We began with a nanobody modelled against PrtN, the pyocin activator protein from Pseudomonadota.

The target sequence: MNTPFLLIAMYDARAVIPIEWVARDFFSHLTAEKLVRKISAGDIALPLVRIEDSARCAKGVALLDLAAYIDRRVEAARKECQQLTGQG

The starting nanobody: QVQLVESGGGLVQAGGSLRLSCAASGFTSPILIMAWYRQAPGKEREWVAAIFAASGRAKYADSVKGRFTISRDNAKNTVYLQMNSLKPEDTAVYYCYVLSDGGYWGQGTQVTVSA

Predicted starting complex, target first:
Amino acid sequence: MNTPFLLIAMYDARAVIPIEWVARDFFSHLTAEKLVRKISAGDIALPLVRIEDSARCAKGVALLDLAAYIDRRVEAARKECQQLTGQG
Amino acid sequence: QVQLVESGGGLVQAGGSLRLSCAASGFTSPILIMAWYRQAPGKEREWVAAIFAASGRAKYADSVKGRFTISRDNAKNTVYLQMNSLKPEDTAVYYCYVLSDGGYWGQGTQVTVSA
Repeated sequence: MNTPFLLIAMYDARAVIPIEWVARDFFSHLTAEKLVRKISAGDIALPLVRIEDSARCAKGVALLDLAAYIDRRVEAARKECQQLTGQG
Repeated sequence: QVQLVESGGGLVQAGGSLRLSCAASGFTSPILIMAWYRQAPGKEREWVAAIFAASGRAKYADSVKGRFTISRDNAKNTVYLQMNSLKPEDTAVYYCYVLSDGGYWGQGTQVTVSA
């Protein structure tokens, strides 16, 4: 479970990562706008947070939620591999 | 099958330079982050540098900032650590780490910096 510590190091212990950075660093096939739409539609299970107070403010992702998202995908892939190959 | 193969370690005098390489193969999921860690004898493994695969942005531990440079060759799926102005304190086993559909470690390469 090294993911949270690595992200803390890479984002200078920032608690909320701007959505533009999340797209740039982890969803490079998507613009920040497309990433927001996919999250809002439930296609990507990653909670959005507002960085500012305004209704049209910048959005971000809590660092720990991003780490958990990455770790959940790892666990799902491992489980599928075990089912297909029989390896425990 | 995922493989990480480090190379480029060795013995060097203080003030010298080395370039480490880590060739990543067998990944079926996108690589998200490539990183270097190090572990000196009797100490815990510590983070040294990392690079986001997609953006190419790099980050460094304070102890190596300005002396070390991480980079990658997208065509070869290889990450490098250029280590300049080496100090005896940099002596350690250096480990490649790749975050993809999991975290993967190389076996490590020894770097020894003599006074």

Residues are numbered sequentially along each chain, not by an antibody scheme. All structures and outcomes here are computer predictions, not measurements, and real binding may differ.

The nanobody sat against a largely helical surface. Its Ile33, Ala50 and Phe52 gathered around the target's Met10, while its Trp47 and Tyr97 rested on the target's Ala9 and Leu6, respectively. Three polar links ran from binder to target: hydrogen bonds from Tyr37 to Asn2 and from Ser55 to Asp25, and a salt bridge from Lys59 to Asp12. Each trial mutated the binder and was compared with the baseline, the best design up to that point.

## Trial 1: position 104

Mutating tyrosine 104 to arginine, in CDR3, made the predicted affinity much higher. Neither side chain held a steady contact with the target, so the contacts did not explain the gain. Arg104 entered the baseline.

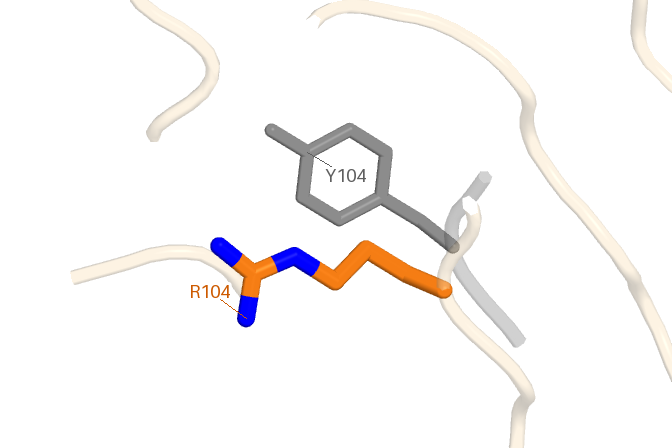
Tyrosine 104 to arginine, with the old side chain gray and the new one orange; target residues, blue in close-ups, are too distant to appear here. In every panel, a dashed line is a polar contact in that particular model; the text follows the consensus of the predictions, so the two can differ.

## Trial 2: position 100

With serine 100 to glycine, also in CDR3, predicted affinity rose. The serine had no lasting contact, and the glycine only brushed the target's Val74 and Ala77. The larger changes were next door: the binder's Leu99 settled against Val74, and its Gly102 formed a backbone-to-backbone hydrogen bond with that same target residue. Glycine's flexibility probably let the loop fit the helix, although the binder's Arg104 now lay near the target's like-charged Arg78. The mutation was kept.

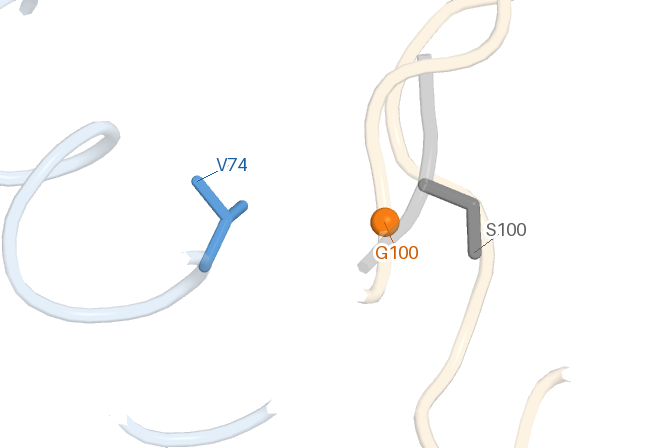
Serine 100 to glycine, beside the target's Val74.

## Trial 3: position 102

Changing glycine 102 to lysine left predicted affinity far lower. The backbone hydrogen bond to the target's Val74 disappeared, and the binder's Leu99 lost its hold on the target's Ile70 and Val74. This stretch of CDR3 may have had no room for a side chain.

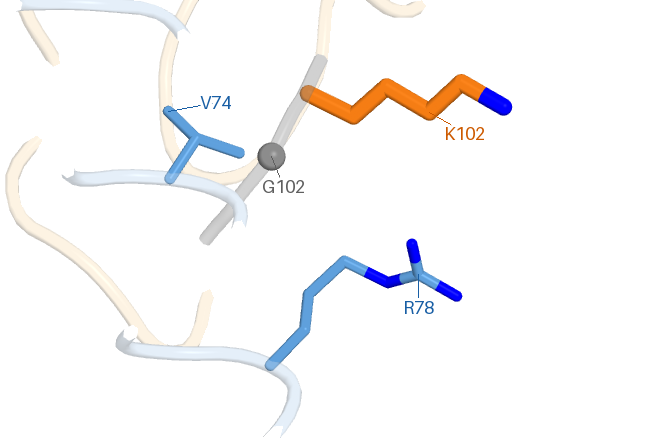
Glycine 102 to lysine, with the target's Val74 and Arg78.

## Trial 4: position 52

Phenylalanine 52 to tryptophan, in CDR2, gave a much lower predicted affinity. The phenylalanine had nestled among the target's Met10, Tyr11, Asp25 and Phe26, whereas the mutant could not be placed reliably. The larger double ring was plausibly too bulky for that space.

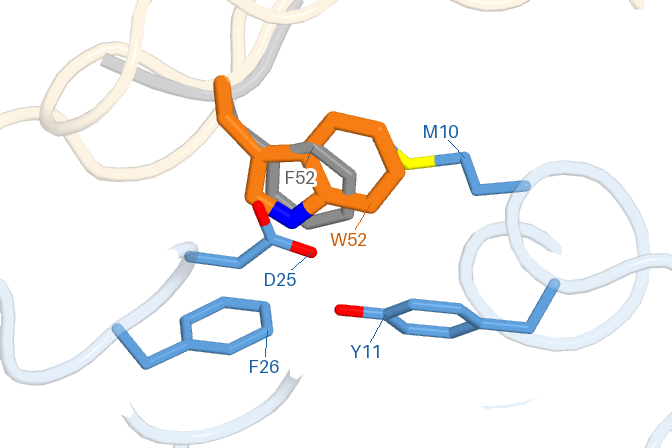
Phenylalanine 52 to tryptophan, with the target's Met10, Tyr11, Asp25 and Phe26.

## Trial 5: position 33

After isoleucine 33 to methionine, in CDR1, predicted affinity was about the same. Both hydrophobic side chains reached the target's Leu6, Met10 and Phe26. The binder's Tyr37 lost its hydrogen bond to the target's Asn2, among other shifts, without a net cost. The baseline retained isoleucine.

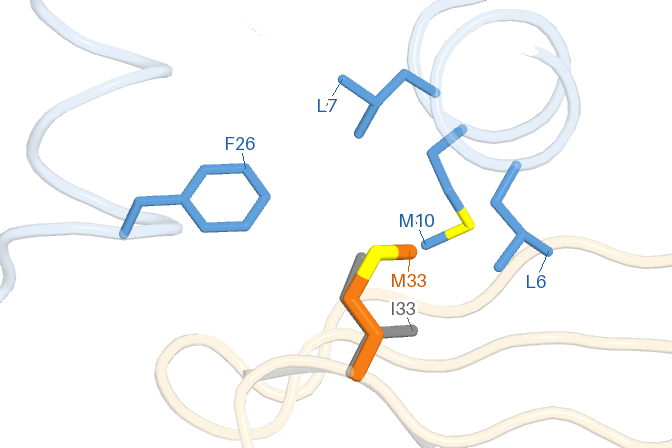
Isoleucine 33 to methionine, with the target's Leu6, Leu7, Met10 and Phe26.

## Trial 6: position 102

Glycine 102 to tyrosine lowered predicted affinity sharply. The ring found the target's Arg78, but the backbone hydrogen bond to its Val74 was lost, as was the binder's Leu99 contact there. Two quite different side chains had now disrupted the same arrangement, suggesting that it depended on glycine.

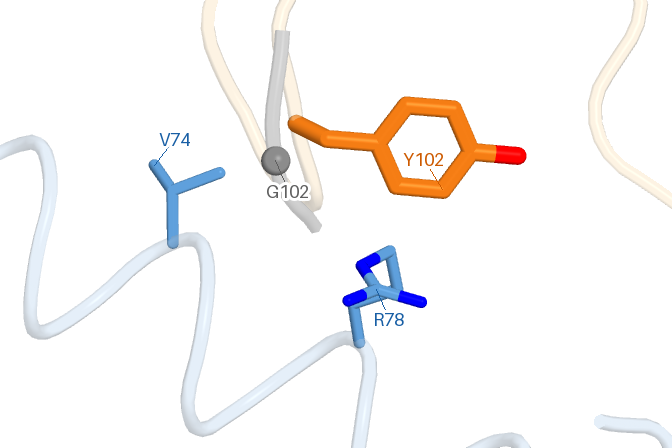
Glycine 102 to tyrosine, near the target's Val74 and Arg78.

## Trial 7: positions 28, 52 and 101

This trial combined threonine 28 to isoleucine, phenylalanine 52 to valine and aspartate 101 to leucine, and predicted affinity was far lower. In CDR1, Ile28 firmed up a contact with the target's Cys81. Val52 kept the target's Met10 and Asp25 but no longer reached Tyr11 or Phe26, and in CDR3, Leu101 lost even the aspartate's light contacts. The binder's Ile33 and Ala50 also left Met10. No single mutation could be assigned the loss.

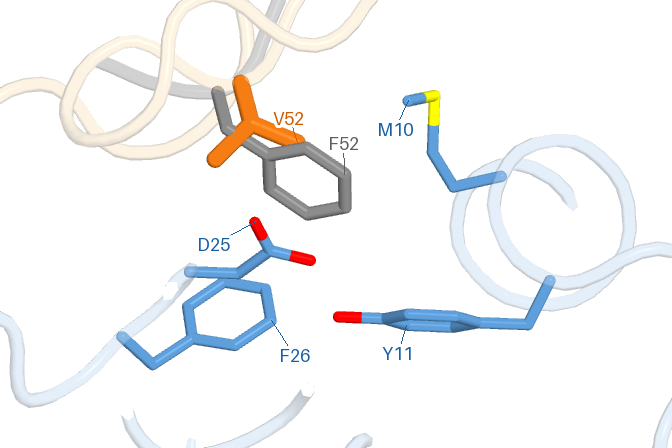
Phenylalanine 52 to valine, with the target's Met10, Tyr11, Asp25 and Phe26.

## Trial 8: positions 29, 51 and 57

Together, serine 29 to glutamate, isoleucine 51 to leucine and arginine 57 to lysine gave a lower predicted affinity. Glu29 leaned on the target's Ala77 but brought negative charge near its Glu80. Leu51, like the isoleucine, only grazed the target's Met10. Lys57 stayed beside the target's positive Arg24 and lacked the arginine's salt bridge to Asp25. Either electrostatic change might have contributed.

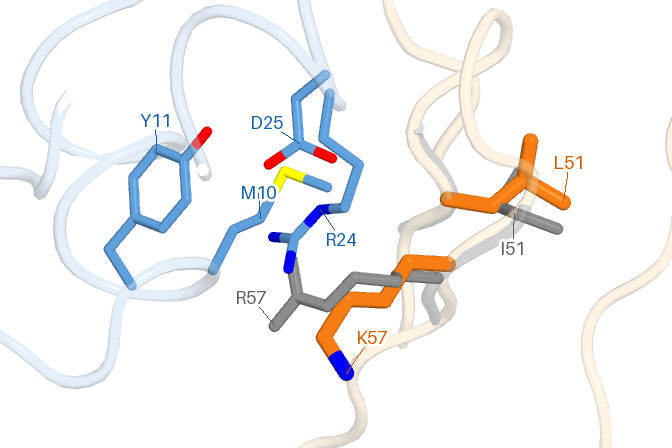
Arginine 57 to lysine and isoleucine 51 to leucine, with the target's Met10, Tyr11, Arg24 and Asp25.

## Trial 9: position 99

Predicted affinity dropped steeply with leucine 99 to threonine. The leucine had lain against the target's hydrophobic Ile70 and Val74, while the shorter, more polar threonine made only glancing contacts. The binder's Gly102 lost its backbone hydrogen bond too, so the leucine probably helped anchor CDR3.

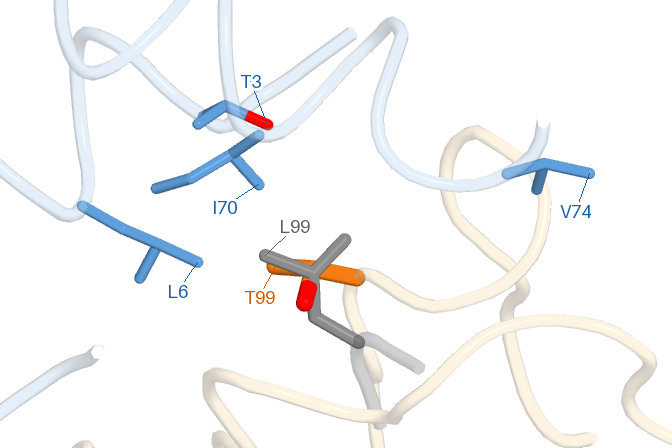
Leucine 99 to threonine, with the target's Thr3, Leu6, Ile70 and Val74.

## Trial 10: position 101

Aspartate 101 to serine left predicted affinity essentially unchanged. The aspartate had skimmed the target's Val74, Ala77, Arg78 and Cys81, and the serine rested on Ala77. Negative charge seemed unnecessary here, and the baseline stayed as it was.

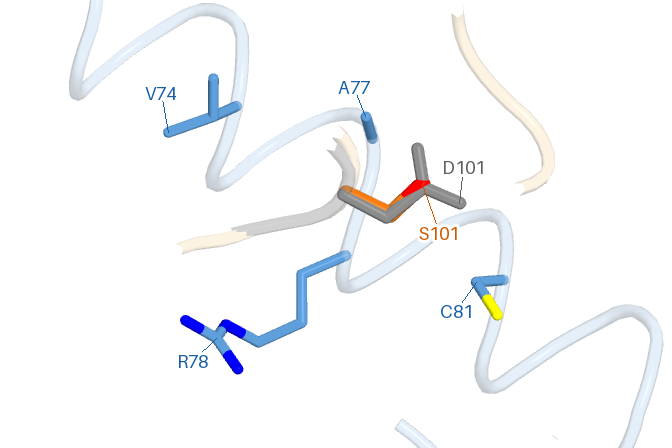
Aspartate 101 to serine, with the target's Val74, Ala77, Arg78 and Cys81.

## Trial 11: positions 55, 59 and 97

With serine 55 to alanine, lysine 59 to arginine and tyrosine 97 to serine, predicted affinity was much lower. No dependable binding arrangement emerged. Alanine removed the hydroxyl that could hydrogen-bond to the target's Asp25, arginine reshaped the salt-bridge partner of its Asp12, and serine removed the ring lying against its Asn2 and Leu6. Any of these could have mattered.

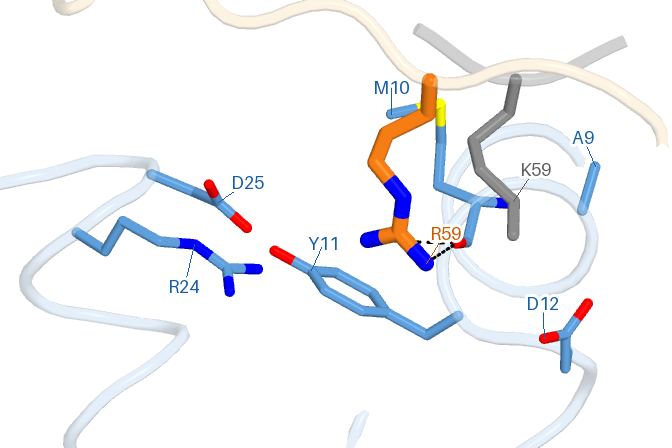
Lysine 59 to arginine, with target residues including Met10 and Asp12.

## Trial 12: positions 28, 52 and 101

Threonine 28 to isoleucine, phenylalanine 52 to isoleucine and aspartate 101 to glutamate together made predicted affinity higher. Ile28 met the target's Cys81 and Leu84, and the longer Glu101 lay against its Ala77 and Cys81, so light contacts along that helix became firmer. Ile52 held the target's Met10 and Asp25 but gave up Tyr11 and Phe26. Elsewhere, the binder's Leu32 gained the target's Arg73, and its Trp47 gained the target's Phe5.

Trial 7 had shared Ile28 and lost the same contacts around Met10. The difference therefore lay in isoleucine versus valine at 52, glutamate versus leucine at 101, or both. All three mutations joined the baseline.

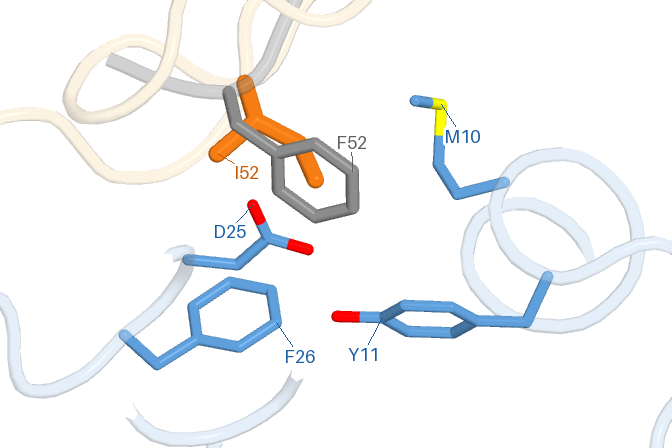
Phenylalanine 52 to isoleucine, with the target's Met10, Tyr11, Asp25 and Phe26.

## Trial 13: position 54

Alanine 54 to leucine, in CDR2, made little difference to predicted affinity. The alanine had been in faint contact, while the leucine spread across the target's Asp25, Phe26 and Ser28. Covering this partly polar patch apparently earned little, and alanine stayed.

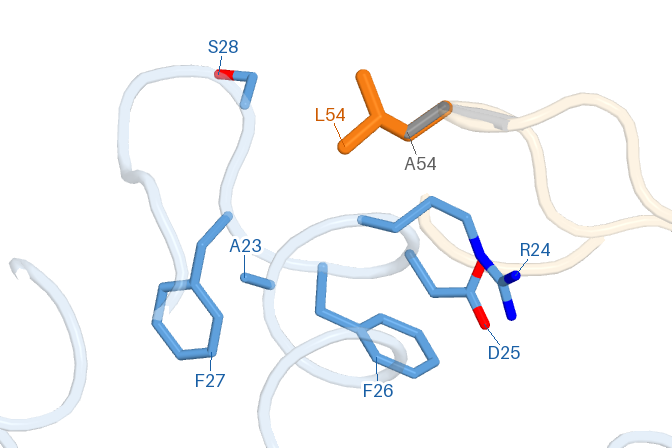
Alanine 54 to leucine, beside target residues Ala23 through Ser28.

## Trial 14: position 57

For arginine 57 to serine, predicted affinity held roughly steady. That was despite losing a salt bridge to the target's Asp25 and a hydrogen bond to its Met10 backbone. Relief of repulsion from the target's Arg24 may have compensated, which also cautions against blaming trial 8 on the lost salt bridge alone. The baseline kept arginine.

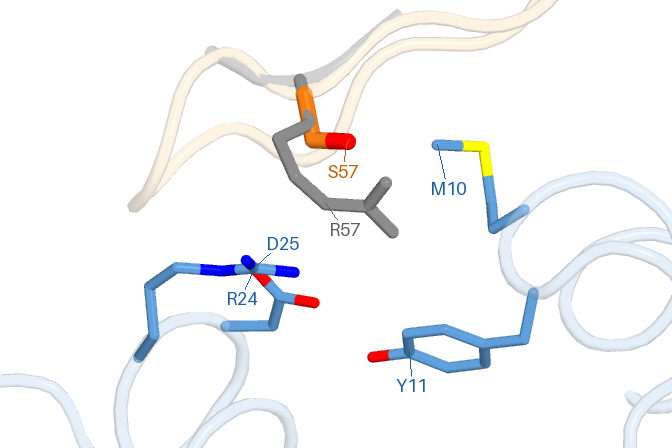
Arginine 57 to serine, with the target's Met10, Tyr11, Arg24 and Asp25.

## Trial 15: positions 97, 101 and 103

Combining tyrosine 97 to alanine, glutamate 101 to threonine and glycine 103 to leucine sent predicted affinity far lower. The mutant's position on the target was uncertain. The mutations removed the ring against the target's Leu6, shortened the side chain meeting its Ala77 and Cys81, and added bulk near its Arg78. As in trial 11, a large loss accompanied removal of the ring at 97, though neither trial isolated it.

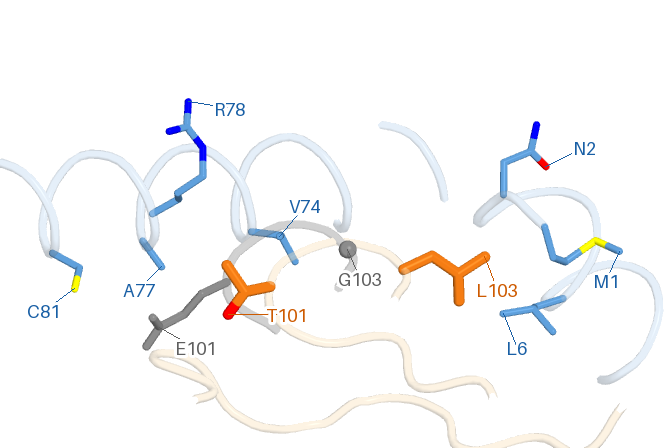
Glutamate 101 to threonine and glycine 103 to leucine, with target residues including Val74, Ala77, Arg78 and Cys81.

## Trial 16: positions 54, 57 and 102

Alanine 54 to tyrosine, arginine 57 to tryptophan and glycine 102 to aspartate produced a large fall in predicted affinity. Both new rings touched the target only lightly. Asp102 exchanged the hydrogen bond to the target's Val74 for bonds to the backbone of its Met1 and Asn2, and the binder's Leu99 again left Val74. This echoed the earlier replacements of Gly102, although the rings may have contributed too.

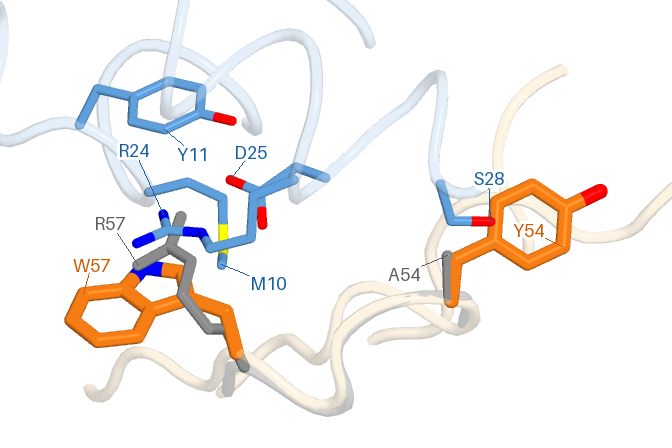
Arginine 57 to tryptophan and alanine 54 to tyrosine, with the target's Met10, Tyr11, Arg24, Asp25 and Ser28.

## Trial 17: position 97

Tyrosine 97 to phenylalanine left predicted affinity about level. The ring still lay against the target's Leu6 and lost only the Asn2 contact, suggesting that the hydroxyl was dispensable. Tyrosine remained in the baseline.

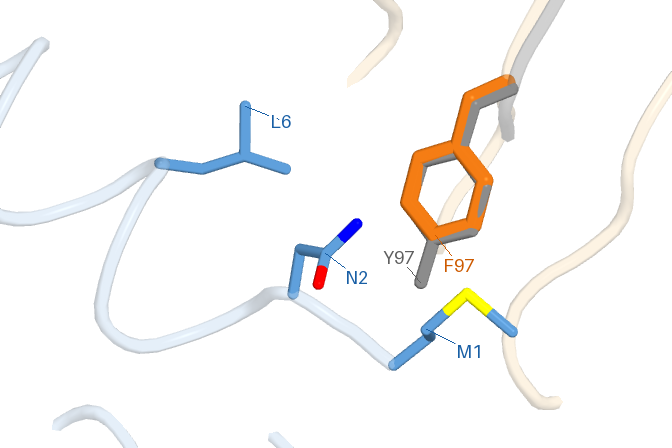
Tyrosine 97 to phenylalanine, with the target's Met1, Asn2 and Leu6.

## The resulting design and what the target wants

The best design was the one from trial 12, carrying Ile28, Ile52, Gly100, Glu101 and Arg104. Its predicted affinity was much higher than the starting design's, and its interface was modelled with confidence.

Its sequence: QVQLVESGGGLVQAGGSLRLSCAASGFISPILIMAWYRQAPGKEREWVAAIIAASGRAKYADSVKGRFTISRDNAKNTVYLQMNSLKPEDTAVYYCYVLGEGGRWGQGTQVTVSA

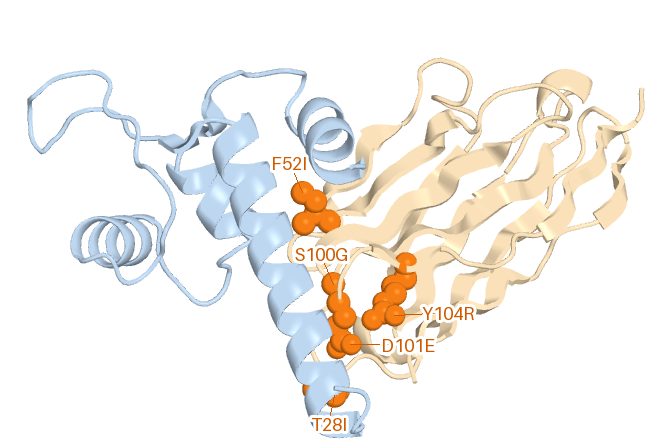
The final complex, with the target pale blue, the binder pale orange and side chains that differ from the start shown as orange spheres.

The predictions favored a CDR3 fitted closely to the target's Ile70 and Val74, with hydrophobic leucine at binder position 99, glycine at 100, and glycine at 102 making the backbone hydrogen bond. They also favored arginine over tyrosine at 104, for reasons the contacts left unclear. The binder's Ile28 and Glu101, along the target's helix from Ala77 to Leu84, were favored as a set with Ile52 against the target's Met10.

Around the target's Leu6 and Phe26, the predictions supported hydrophobic cover: isoleucine or methionine at binder position 33, and probably an aromatic ring at 97. The binder's Ser55 and Lys59, paired with the target's Asp25 and Asp12, seemed worth preserving, though neither was tested alone. Leucine at 54 and serine at 57 were tolerated without gain. The clearest things to avoid, according to the predictions, were a side chain at 102, a small polar residue at 99 and tryptophan at 52.